# Editing a minibinder against a bacterial rhodanese domain-containing protein

The target is a bacterial rhodanese domain-containing protein.

Target sequence: MIGGMKAWHAAGFSTERIGQMSVHELNERKSSLQVLDVRSPGEWKKGHVPGARHVYVPELGKRIGELDRNKQTAVYCGSGYRASIATSILKPQGFKELWNIPGSWEAWKKAKLPVEGADSE

Starting binder sequence: MEEFIEEFIEVLRNFGYSKKIYAFYEPEDGIIVFLFKYNGKLYLLLIYQEEGETMFAYDVDGESFEEAIEIVKERAESNGLPYEFFEFELE

Folding the sequences together gives this model.
Amino acid sequence: MIGGMKAWHAAGFSTERIGQMSVHELNERKSSLQVLDVRSPGEWKKGHVPGARHVYVPELGKRIGELDRNKQTAVYCGSGYRASIATSILKPQGFKELWNIPGSWEAWKKAKLPVEGADSE
Amino acid sequence: MEEFIEEFIEVLRNFGYSKKIYAFYEPEDGIIVFLFKYNGKLYLLLIYQEEGETMFAYDVDGESFEEAIEIVKERAESNGLPYEFFEFELE
């Protein structure tokens, strides 16, 4: 079936897309972005994107005040699903520049990009 | 899919929010449409999982879940969009 999303949009729903940013672009821009890791504490402790802020997705609502709504914000999780939830919740809270990261942590690791917080041994 | 729904419910449970979430699943394109309430407003969230796209729909013009559900159903049916409808109770 071609055009499923377009058909839902044509049904009269006003929609906004959440932007997508590759792991390579994230790696280049991470020092200028608010990078949010929404994975579990155990996942965080095993390694994360350098400079990322950890907010486990179930806690996001009560910790949203820790985030800067005016900074461009890239959100990642393990494979992408939790980050899609997070960006969808952040968007109506006034976060103007939100990015999902396709493949999330799995893609970051596959690309062998820098890791912070992991035991290097 | 079931895994994604579980994660979504987990997030909403922690927001201290409405006990109910409604979902419309369009199986031919793999689109999930969630209808939920946050800060007294109704929201419609569209997720196209196959391509990793997420779309956010703004506040649905309706005063209650029942009214919003009917709006979504009517619009989907009028445009020939197949869907399965689900209700989820949060504790």

Nothing here is measured: every structure and every outcome is a computed prediction.

## Design 1: R75K

With R75K in place, the binder is predicted to match the starting design, our first template. The edit swaps one positive side chain for another in helix 2. Neither version settles into a reliable pose on the target, so the template stays.

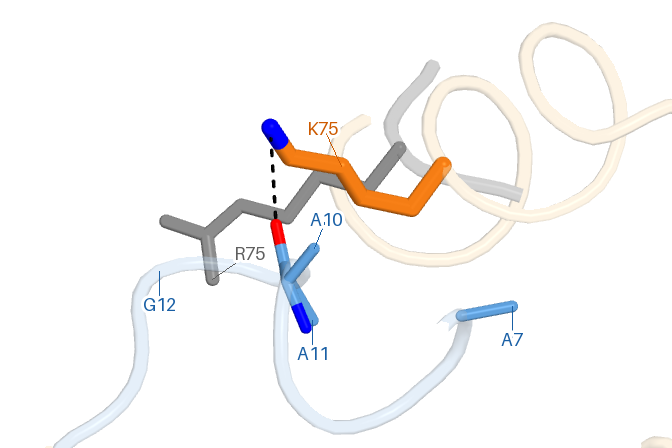
R75K near target Ala7, Ala10, Ala11 and Gly12, with the old binder laid onto the new pose, the old side chain gray, the new one orange and target residues blue. Here and below, any dashes link polar atoms that lie close in one sampled model; a bond that most other predictions lack is treated as absent in the text.

## Design 2: L45M

The L45M variant is likely to bind about as well as the template. Methionine keeps this strand 3 position hydrophobic while adding flexibility, but the pose remains uncertain and the edit is dropped.

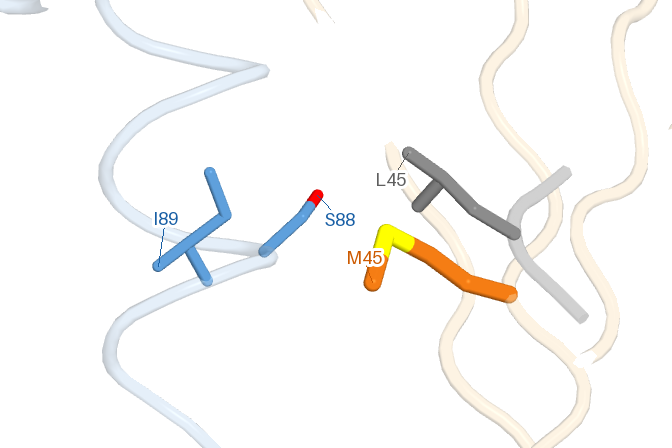
L45M with target Ser88 and Ile89.

## Design 3: E7D

With E7D in place, predicted binding is about the same as for the template. Shortening this acidic side chain in helix 1 yields no dependable docking, so Glu7 stays.

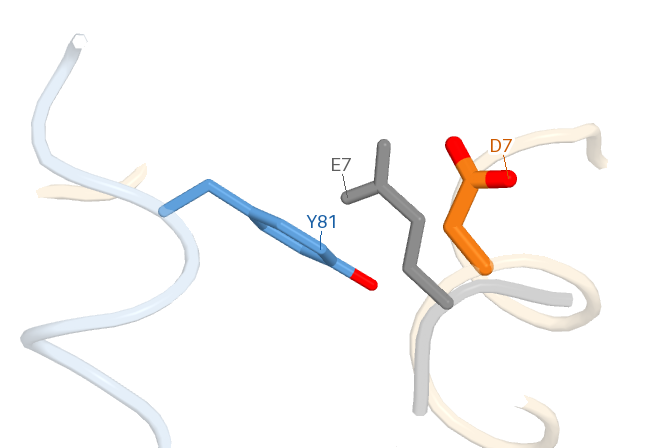
E7D near target Tyr81, with the old binder laid onto the new pose.

## Design 4: E10Y

With E10Y, the binder is expected to perform much like the template. An aromatic ring replaces a charge on helix 1, yet the binder still finds no definite position. The edit is set aside.

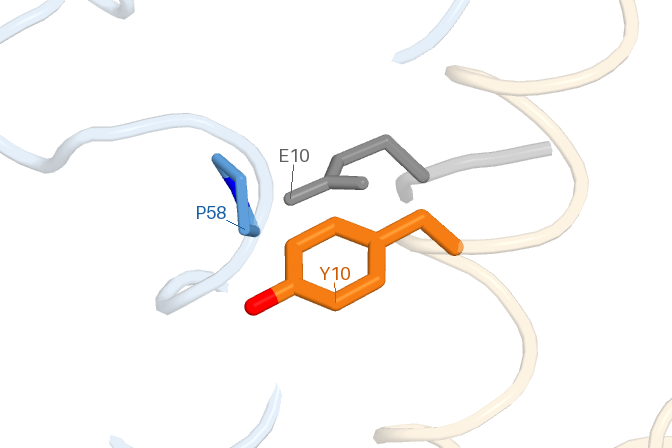
E10Y with target Pro58.

## Design 5: E7D/F15Y/D29P/A57G

The E7D/F15Y/D29P/A57G variant is predicted to bind less avidly than the template. Two edits fall in helix 1, one in a loop and one in strand 4. Glycine could loosen the strand and proline could strain the loop, but without a trustworthy pose the cause is unknown. None is kept.

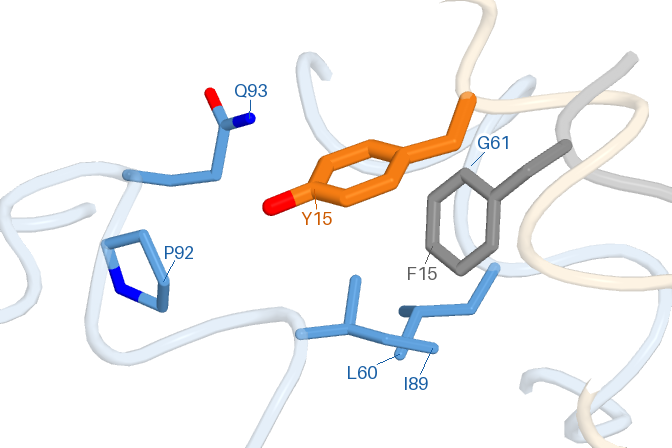
F15Y with target Leu60, Gly61, Ile89, Pro92 and Gln93.

## Design 6: Y58L

With Y58L in place, computed binding is roughly unchanged. This loop residue loses its ring and hydroxyl, and the docking stays unresolved. The starting design remains the template.

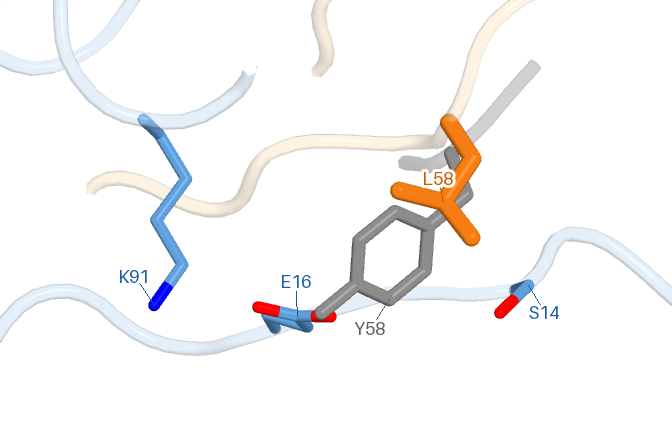
Y58L with target Ser14, Glu16 and Lys91.

## Design 7: T54V/M55Y

With T54V/M55Y, the binder is predicted to outbind the template. A well-defined pose now appears, with both edited strand 4 residues at the interface. Val54 forms a backbone-to-backbone hydrogen bond with target Ile18 and rests against target Ile18 and Ser84. Tyr55 lies against target His9, Thr15 and Arg17.

Valine suits a β-strand and is less polar than threonine, while tyrosine offers a broad packing face. Together they plausibly help strand 4 pair with the target's strand, though their shares cannot be separated. This becomes the template.

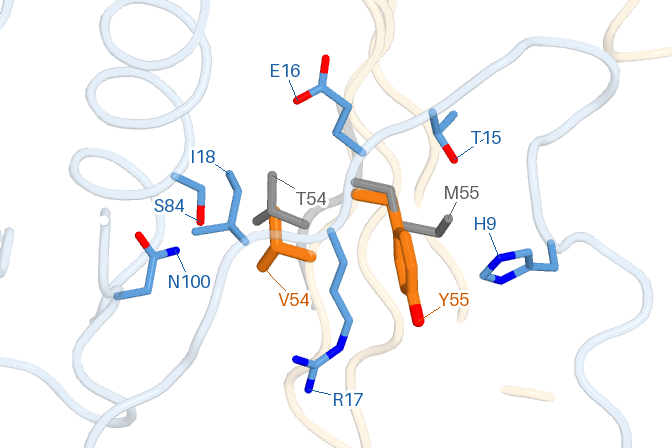
T54V/M55Y with target His9, Thr15, Arg17, Ile18 and Ser84.

## Design 8: F4Q/I32G/V54L/Y55F

The F4Q/I32G/V54L/Y55F variant is likely to bind far less avidly than the template. The defined pose disappears. Gln4 replaces a ring that touched target Tyr81, and Leu54 and Phe55 alter the newly docked strand. Ile32 had no consistent target contact, but glycine in strand 2 may destabilize the binder's sheet. Any of these could contribute, and all are discarded.

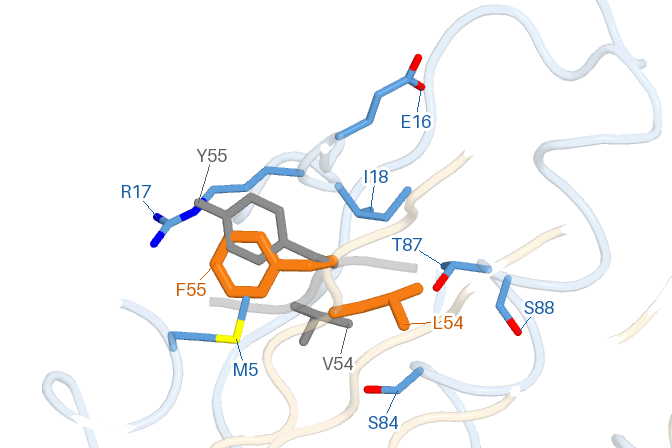
V54L/Y55F with target Glu16, Arg17, Ile18 and Ser84.

## Design 9: L44F/A76F

With L44F/A76F in place, predicted binding is on a par with the template. In strand 3, Phe44 keeps leucine's contact with target Phe13 and adds target Thr15. In helix 2, Phe76 meets target Trp8, as alanine did. Binder Tyr17 gains a hydrogen bond to target Gln93, while binder Leu81 leaves target Trp8. The extra bulk seems to bring no net benefit and is not retained.

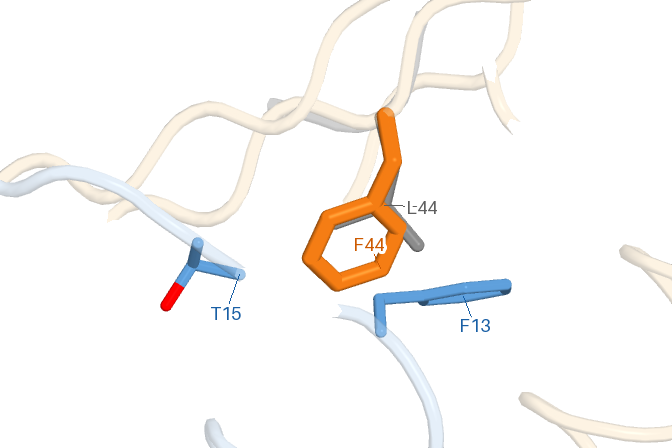
L44F near target Phe13 and Thr15, with the old binder laid onto the new pose.

## Design 10: G52R

With G52R, the binder is expected to outperform the template. Gly52, in strand 4, made a backbone hydrogen bond to target Gln20, whereas Arg52 packs against target Tyr81. Elsewhere, binder Phe4 and Tyr48 gain hydrogen bonds to target Tyr81 and Trp8, respectively, and Val54 reaches target Ser88. Binder Val60 and Ile71 lose target Phe13.

Arginine's long side chain suits an aromatic neighbor, and replacing glycine may also steady the strand. G52R joins the template.

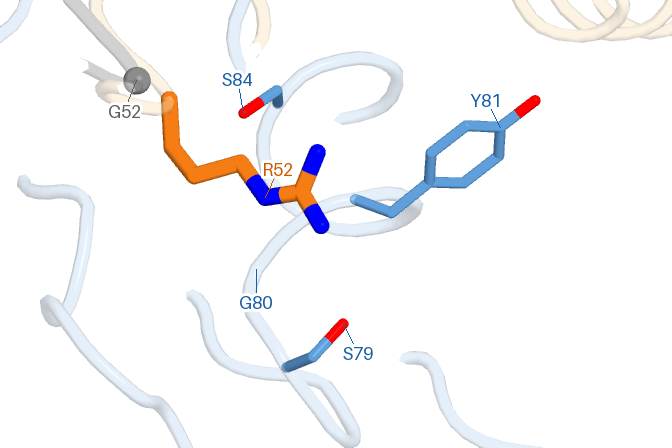
G52R near target Ser79, Gly80, Tyr81 and Ser84, with the old binder laid onto the new pose.

## Design 11: N39E

The N39E variant is likely to bind about as well as the template. Neither side chain at this loop position keeps in touch with the target, which may be why the added charge matters little. Binder Leu44 loses target Phe13, and the edit is not adopted.

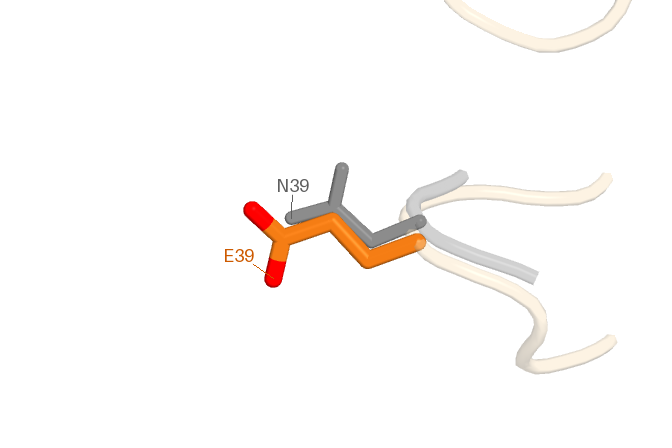
N39E, with no target residue close enough to draw.

## Design 12: E26P

With E26P in place, modelled binding stays about level with the template. Both residues at this strand 1 position touch target Trp8, suggesting that the contact needs no charge. Binder Tyr48 loses its hydrogen bond to the backbone of that tryptophan, and binder Val72 leaves target Phe13. Glu26 stays.

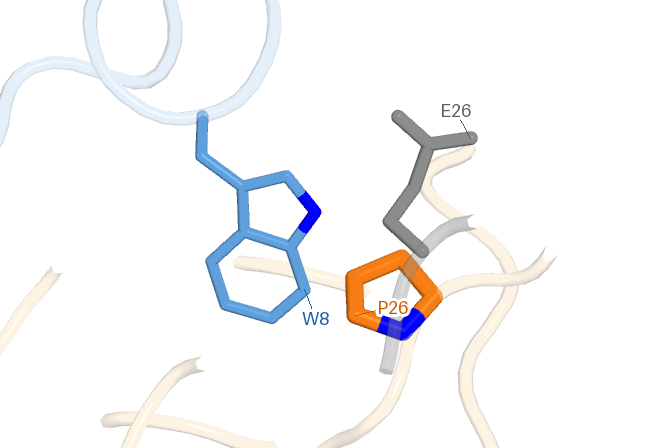
E26P with target Trp8.

## Design 13: F56A

With F56A, the binder is predicted to fall far short of the template. In strand 4, Phe56 packed against target Ile18, Ser88, Lys91 and Pro92. Alanine keeps only the backbone pairing with target Glu16. Binder Phe15 and Phe36 also lose target Gln93 and Pro92, respectively, despite new contacts along strand 3.

In this template, removing the ring probably leaves a gap between the target's strand and helix. The edit is rejected.

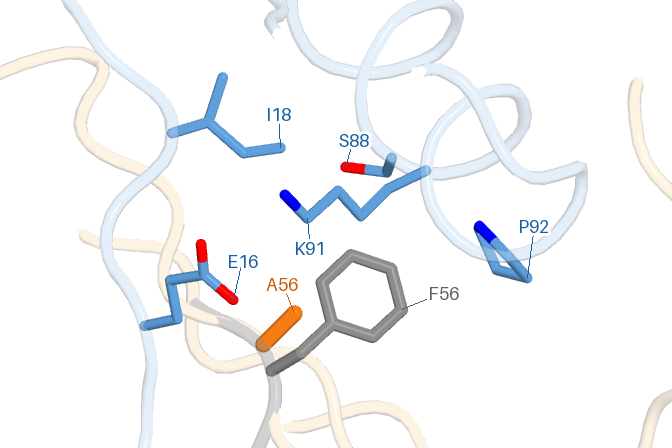
F56A with target Glu16, Ile18, Ser88, Lys91 and Pro92.

## Design 14: F56D

The F56D variant is expected to bind much less avidly than the template. No reliable pose survives. Aspartate gives up the ring's packing and would put a charge in a partly hydrophobic site, close to target Glu16, which probably makes burial costly. Phe56 stays.

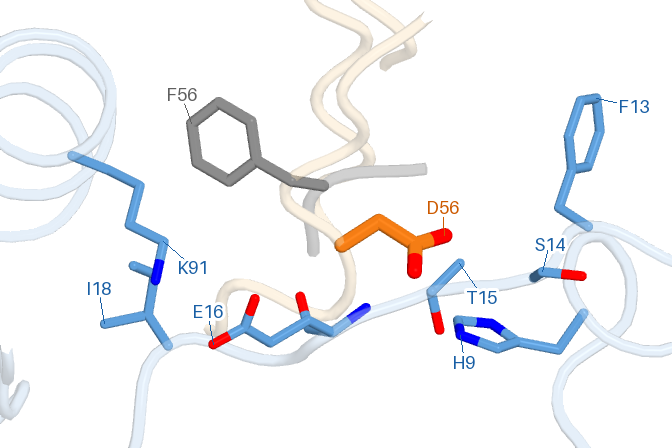
F56D near target Glu16, Ile18 and Lys91, with the variant laid onto the earlier design's pose.

## Design 15: L12F/F15L/D29Q/F56A

With L12F/F15L/D29Q/F56A in place, predicted binding is stronger than for the template. The pose shifts. In helix 1, Phe12 meets target Ile85, where leucine met Ile89. Leu15 exchanges phenylalanine's contacts with target Leu60, Gly61, Ile89 and Gln93 for Val57, Pro58 and Ile85. Binder Phe8 and Val11 gain target Tyr81, while binder Phe4 loses its hydrogen bond to it.

Loop residue Gln29 only grazes target Ala7, as aspartate did. Ala56 keeps its pairing with target Glu16 and, unlike in Design 13, reaches target Ser88 and Lys91. The repacked helix may let a small side chain fit here, although no single edit can take the credit. All four enter the template.

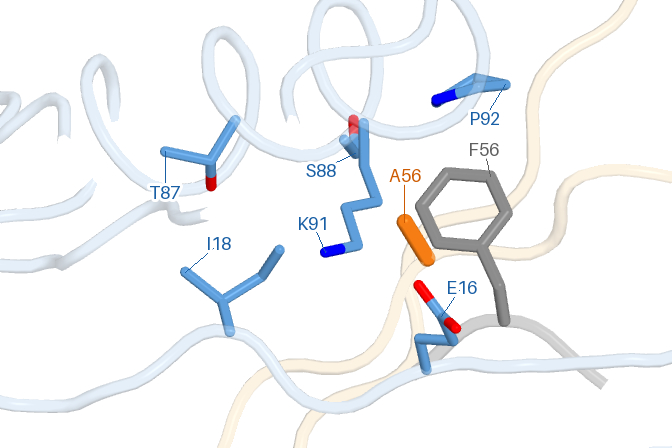
F56A with target Glu16, Ile18, Thr87, Ser88, Lys91 and Pro92.

## Design 16: E26P/F36Y/Y48F/D59E

With E26P/F36Y/Y48F/D59E, the binder is predicted to underperform the template by a wide margin. Pro26 now misses target Trp8. In strand 2, Tyr36 trades hydrophobic packing on target Ile85 and Ile89 for contact and a hydrogen bond with target Ser88. In strand 3, Phe48 loses tyrosine's contacts with target Lys6 and His9.

Loop residue Asp59 touched target Phe13 and hydrogen-bonded to Ser14, but the longer Glu59 merely brushes target Pro92. Binder Tyr38 also loses its bonds to the target backbone. A new hydrogen bond from Arg52 to target Tyr81 apparently cannot offset these losses. Blame cannot be assigned to one edit, and none is kept.

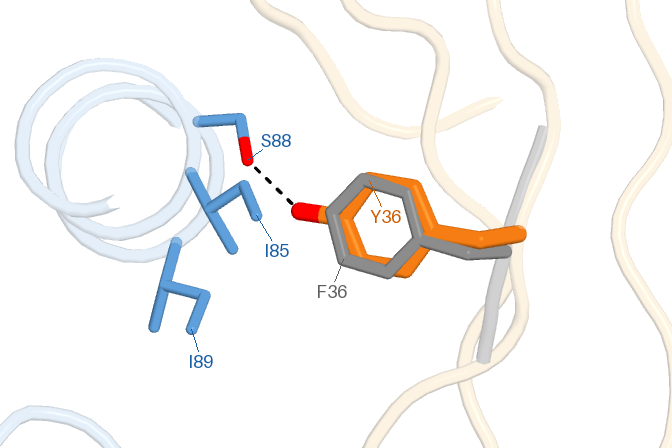
F36Y with target Ile85, Ser88 and Ile89.

## Design 17: Y17I

The Y17I variant is likely to bind far more avidly than the template. Tyr17, in the loop after helix 1, hydrogen-bonded to the backbone of target Val57 and touched target Ile89. Ile17 instead rests on target Pro58. Binder Leu15 gains target Tyr56 and loses Ile85, while binder Val33 gains target Ala11.

A compact hydrophobic side chain suits proline's nonpolar ring and may let the helix seat better, outweighing the lost hydrogen bond. The edit is kept.

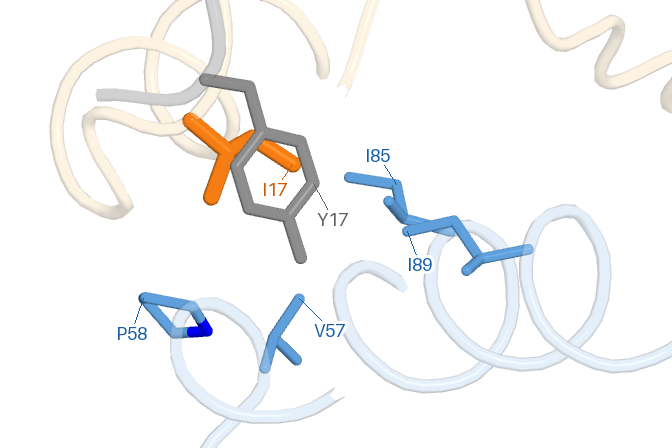
Y17I with target Val57, Pro58, Ile85 and Ile89.

## The resulting binder

Design 17 is the best overall, with a confidently modelled interface and far better predicted binding than the start. It carries L12F/F15L/Y17I/D29Q/G52R/T54V/M55Y/F56A.

Final binder sequence: MEEFIEEFIEVFRNLGISKKIYAFYEPEQGIIVFLFKYNGKLYLLLIYQEEREVYAAYDVDGESFEEAIEIVKERAESNGLPYEFFEFELE

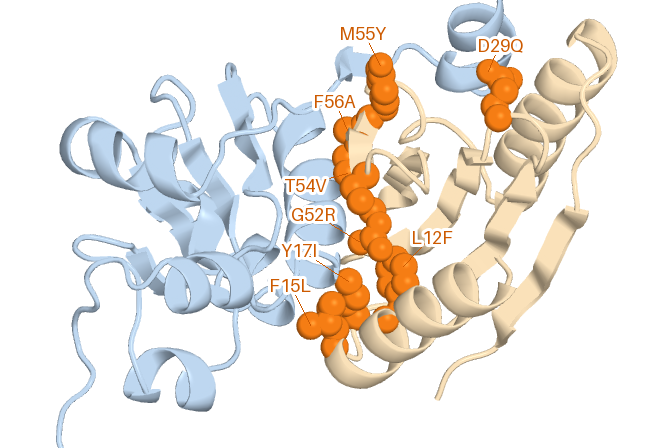
The whole final complex, with the target pale blue, the binder pale orange and side chains that differ from the start as orange spheres.

## What this target wants

The predictions favor a binder strand that pairs with the target's backbone at Ser14, Glu16 and Ile18, through binder Tyr58, Ala56 and Val54. Valine at 54 with tyrosine at 55 suits this edge, and arginine is preferred to glycine at 52. Binder Asp59 adds hydrogen bonds to target Ser14.

On either side, the models favor mostly hydrophobic packing. Binder Phe4, Phe8, Val11, Phe12 and Phe36 cover target Tyr81, Ile85 and Ile89, while the aliphatic Leu15 and Ile17 meet target Pro58, whose backbone accepts a hydrogen bond from binder Tyr38. Across the strand, binder Phe24, Ile31, Val33 and Val72 surround target Trp8, and binder Leu44, Val60 and Ile71 cover target Phe13. Many of these residues were never varied alone.

The predictions argue against aspartate at binder position 56, and against alanine there as a lone edit, since it succeeds only alongside other changes and a shifted pose. Extra bulk at 44 and 76 brings no predicted gain. They also discourage trading several established contacts for a new hydrogen bond or two, even through substitutions that look conservative.